An arginine on a helix of the target, a DUF7553 family protein from Haloarculaceae, offers a binder both a positive charge and a long stem to pack against. The starting design, an 88-residue minibinder, meets it with an aspartate and an isoleucine.

Target sequence: MASRLAIARDAVQTASERTDDPTVHEQCQSIVQALSGLAGEETLDDDVREGDRLEQLEHQLVKLGDQTDGVVQRQLSVARDNIDRFRQERAPDWESDSQ

Starting binder sequence: SLNLDKIVEDSVEGLFQLAENILDVDERVGGGPSPEIDRLAQIAASSKSADRSFKSGKATVEEIRRFVRENREALEAAIAVVEAARAA

All structures and binding effects described here are inferred by computation rather than observed. Each design changes binder residues in the parent, the best design up to that point.

Once G32->F in a loop and S49->M in helix 3 are introduced, the predicted interaction weakens sharply. In the parent, G32 grazes target R74, while S49 packs against target I7 and hydrogen-bonds to target D10. Methionine cannot keep that hydroxyl bond, but the design has no reliable pose, and either change could be responsible.

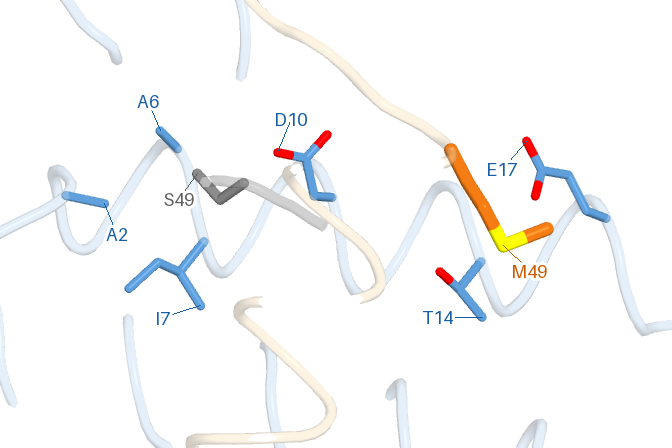
S49->M laid onto the parent's pose near target I7 and D10, with the old side chain gray, the new one orange and target residues blue. Each close-up shows one of several predicted models, with close polar atoms joined by dashes; the text follows the consensus of the predictions, so the two can differ.

The design with I37->M and K48->R, both in helix 3, is predicted to bind more tightly and becomes the parent. M37 rests on target R74 as isoleucine did. R48 keeps the lysine's contact with target D10 and salt bridge to target E17, and trades packing on target Q13 for a hydrogen bond to target T14. Arginine's broader charged head may help, although the changes are not tested separately.

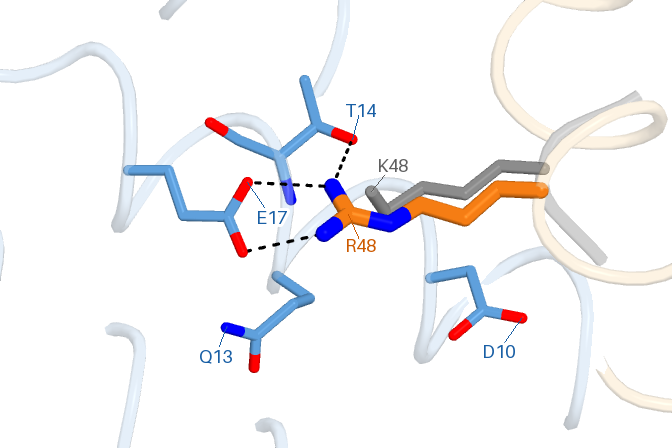
K48->R with target D10, Q13, T14 and E17.

Modeling suggests that with E20->T in helix 2, the binder retains about the same affinity. The salt bridge to target R18 gives way to marginal contact with target R18 and V71, while binder F16 gains packing on target T14. The bridge appears dispensable, but the parent stays.

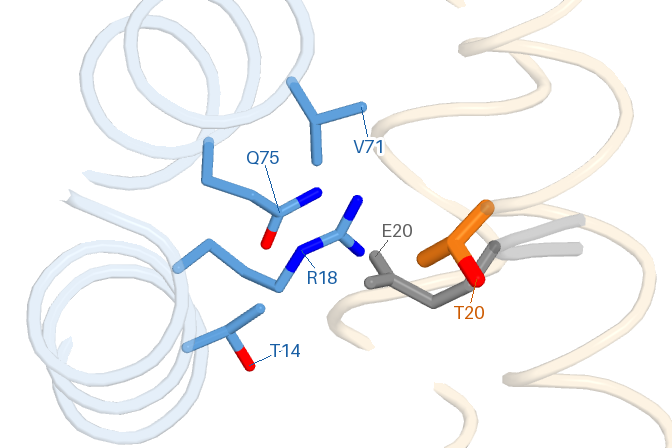
E20->T with target T14, R18, V71 and Q75.

With E27->Y in helix 2 and A45->F in helix 3, the computed interaction weakens greatly. E27 had packed on target G70 and hydrogen-bonded to the backbone of target V71, and A45 had sat against target A11. No dependable pose emerges, possibly because one or both rings lack room.

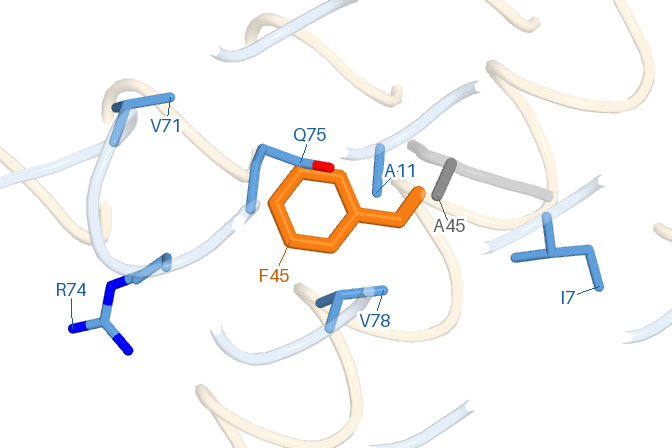
A45->F laid onto the parent's pose, with target I7, A11, Q75 and V78.

S46->L in helix 3 gives a binder predicted to be far tighter, and it is carried forward. Serine only brushed target I7, whereas leucine packs against it, pairing hydrophobic side chains. Binder L23 also gains packing on target T14, R18 and Q75, so the benefit may include better seating of helix 2.

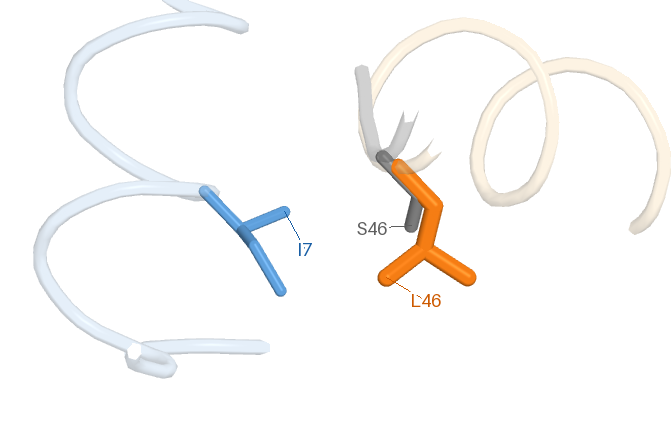
S46->L with target I7.

Modeling indicates that upon A41->Q and A50->G in helix 3, the binder loses much of its affinity. A41 had packed on target R74, with a backbone hydrogen bond to target Q75, while A50 had no stable contact. The pose becomes uncertain. Glutamine may crowd a close approach, and glycine may destabilize the helix.

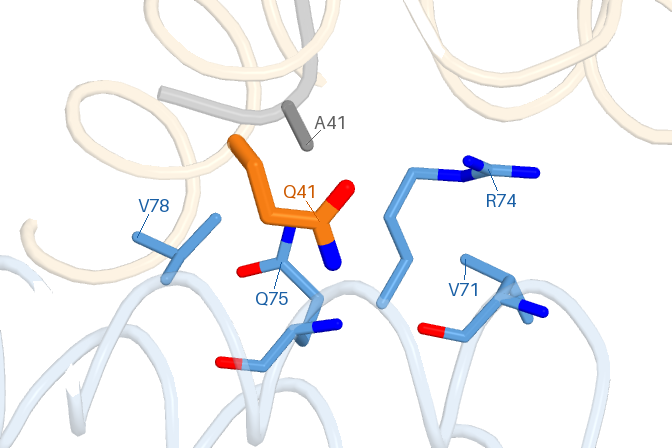
A41->Q laid onto the parent's pose, with target V71, R74, Q75 and V78.

Once G32->E enters the loop, the predicted interaction weakens markedly. Glycine lay at the edge of target R74, yet glutamate forms no lasting contact despite its complementary charge. The pose shifts, and binder L23 leaves target T14, R18 and Q75 for R74. The loop may depend on glycine's backbone freedom.

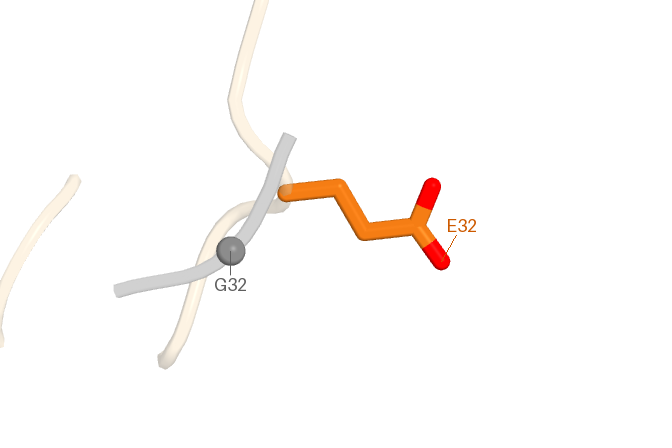
G32->E, with the parent binder laid onto the new pose and no target residue close enough to draw.

The design carrying E20->A in helix 2 is predicted to be on par with the parent and is not kept. The salt bridge to target R18 again disappears, as do contacts of binder Q42 with target V78 and D81. Binder D24, which pairs with target R18 from the start, may make E20 redundant.

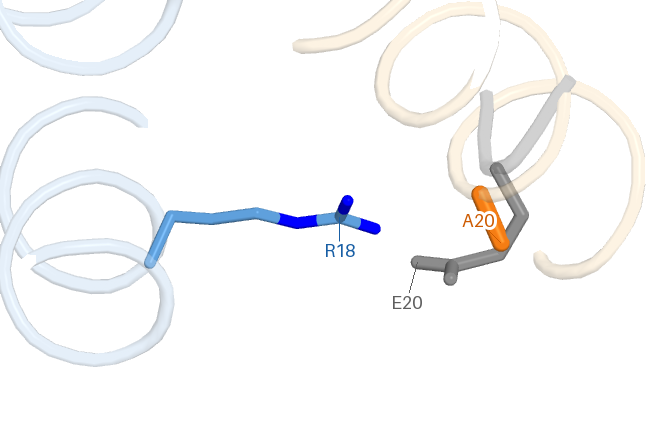
E20->A with target R18.

In the model, D26->L in helix 2 costs the binder affinity. Leucine preserves the packing on target V71 and R74 but cannot form the salt bridge to R74, which suggests that the charge matters here. Binder R48 also loses its hydrogen bond to target T14, and binder Q42 its contacts with target V78 and D81.

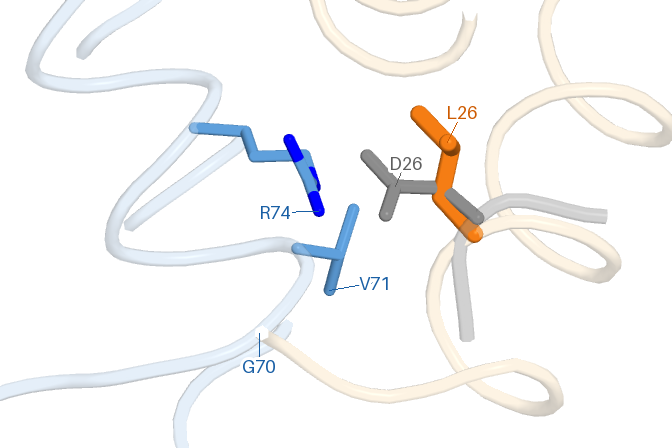
D26->L with target G70, V71 and R74.

With M37->S in helix 3, the computed interaction persists essentially unaltered, and the parent stands. Packing on target R74 largely vanishes, along with binder D38's salt bridge to it, while the backbone of binder G31 gains a hydrogen bond there. The loop may compensate, and a large side chain at position 37 seems optional.

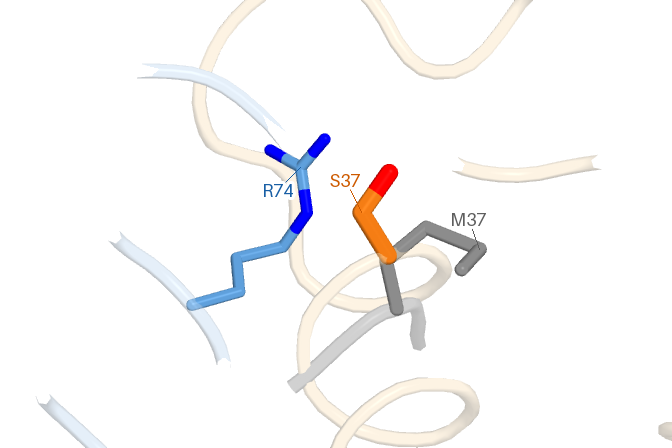
M37->S with target R74.

Combining G32->W in the loop with S49->Y in helix 3 yields a binder predicted to be looser than the parent. W32 makes a backbone hydrogen bond to target R74. Y49 spreads over target A2, A6, I7 and D10 but loses serine's hydrogen bond to D10. The wider contact may not repay that loss or the loss of glycine, and their separate effects are unknown.

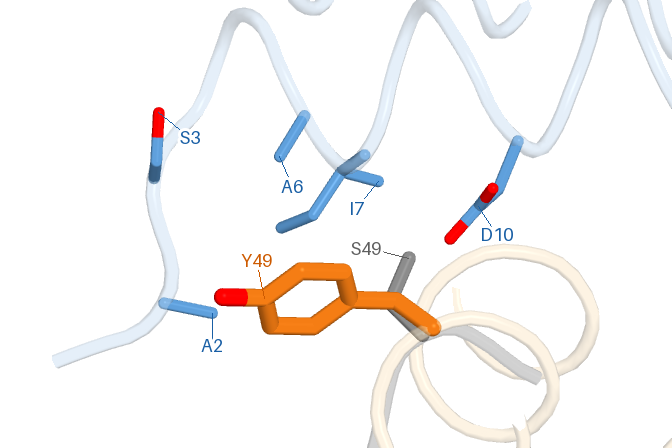
S49->Y with target A2, S3, A6, I7 and D10.

Modeling suggests that upon L23->V in helix 2 and A45->Y in helix 3, affinity falls steeply. L23 had packed on target T14, R18, V71 and Q75, and A45 had lain lightly against target I7, A11, Q75 and V78. No trustworthy pose remains. Valine may be too short, tyrosine too large, or both.

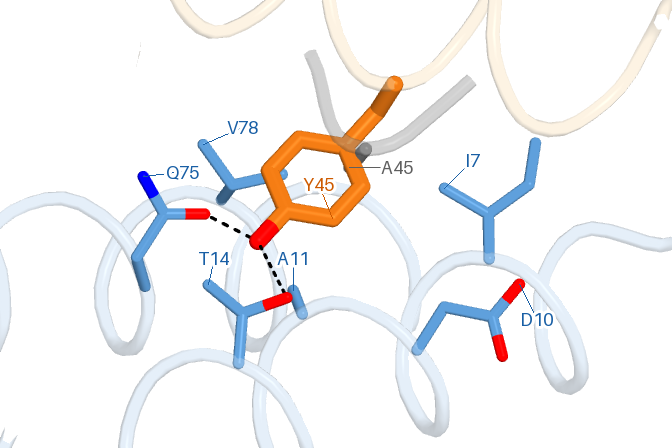
A45->Y with target I7, D10, A11, T14, Q75 and V78.

Once S34->D is placed in the loop, the predicted interaction stays much the same, and the change is not retained. Both residues merely skim target R74. A nearby acid apparently adds little unless it is positioned to form a salt bridge.

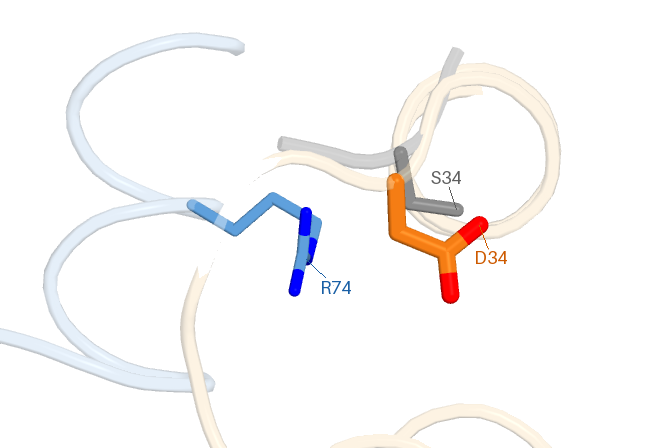
S34->D with target R74.

Q42->L in helix 3 produces a binder expected to be tighter, which becomes the parent. Glutamine packed on target V78 and hydrogen-bonded to target D81 and N82, whereas leucine only grazes V78. The backbone of binder G31 gains a hydrogen bond to target R74, but the contacts do not clearly explain the improvement.

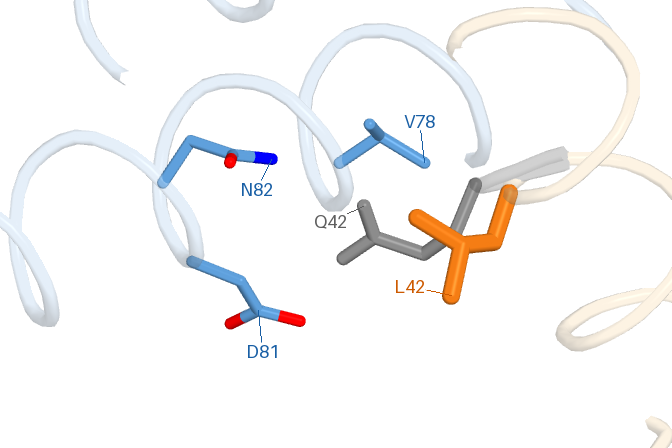
Q42->L with target V78, D81 and N82.

The model indicates that with L23->T in helix 2, the binder loses a great deal of affinity. Leucine spanned target T14, V71 and Q75, while the shorter, polar threonine packs on target R18 instead. Binder G32 and A41 lose their backbone hydrogen bonds, and binder R48 its salt bridge to target E17. This single change suggests that leucine anchors the wider interface.

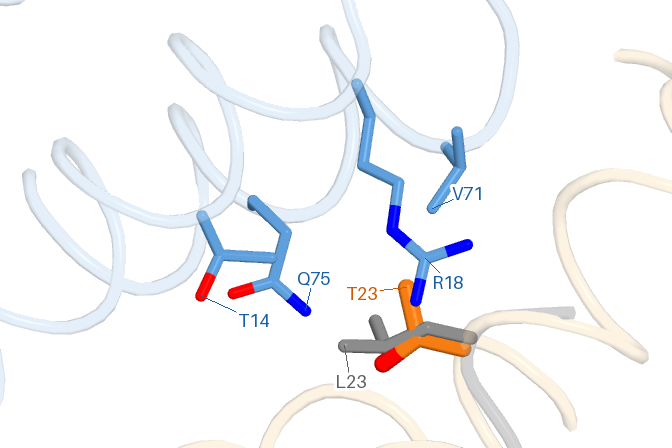
L23->T with target T14, R18, V71 and Q75.

When L23->A in helix 2 accompanies A41->L in helix 3, the computed interaction weakens severely. No convincing pose forms. Alanine probably cannot fill leucine's place among target T14, V71 and Q75, and L41 may crowd target R74 and Q75. Since position 23 is sensitive by itself, the part played by position 41 is unclear.

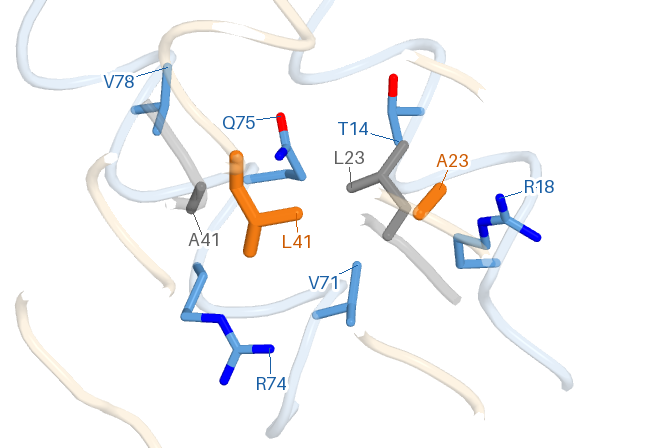
L23->A and A41->L with target T14, R18, V71, R74, Q75 and V78.

The design with R86->K in helix 4 is predicted to match the parent and is not adopted. Neither side chain contacts the target consistently, and the charge is conserved.

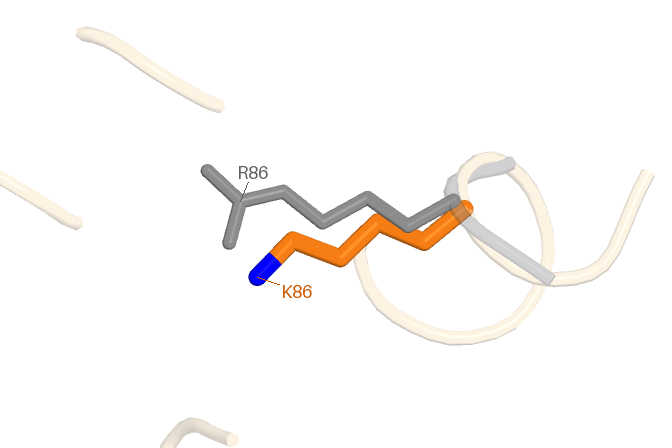
R86->K, with no target residue close enough to draw.

Modeling suggests that upon L42->Q and L46->A in helix 3, the binder gives up much of its affinity. Q42 trades a faint contact with target V78 for a hydrogen bond to target N82, and A46 still packs on target I7. However, binder L23 loses target T14 and Q75, and binder D26 loses target V71. Helix 2 seems less well seated, consistent with the earlier gains from each leucine.

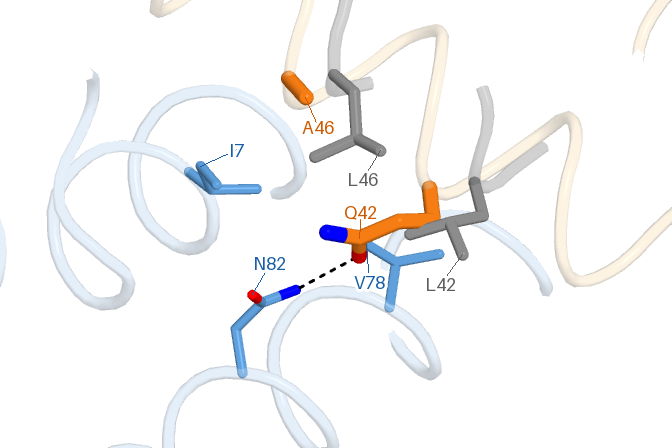
L42->Q and L46->A with target I7, V78 and N82.

The best design overall carries I37->M, Q42->L, S46->L and K48->R. It has a confidently modeled interface and is predicted to bind far more tightly than the starting design.

Final binder sequence: SLNLDKIVEDSVEGLFQLAENILDVDERVGGGPSPEMDRLALIAALSRSADRSFKSGKATVEEIRRFVRENREALEAAIAVVEAARAA

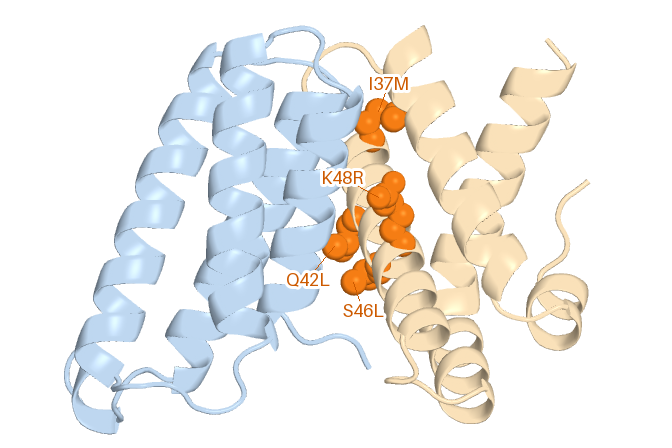
The final complex, with the target pale blue, the binder pale orange and side chains that differ from the start as orange spheres.

For this target, the predictions favor hydrophobic anchors bordered by well-placed charges. Binder L23 lies among target T14, V71 and Q75, and binder L46 covers target I7. Leucine is also preferred to glutamine at position 42, for unclear reasons. An acid at position 26 suits target R74, as does a glycine at loop position 32. Binder R48 reaches target T14 and E17, and the small, polar S49 bonds to target D10, though neither is tested alone. Positions 20, 34, 37 and 86 tolerate the changes tried.

The predictions disfavor shortening L23, removing the charge of D26 and replacing G32. Larger side chains at positions 41, 45 and 49 also appear risky, although that evidence comes only from paired changes.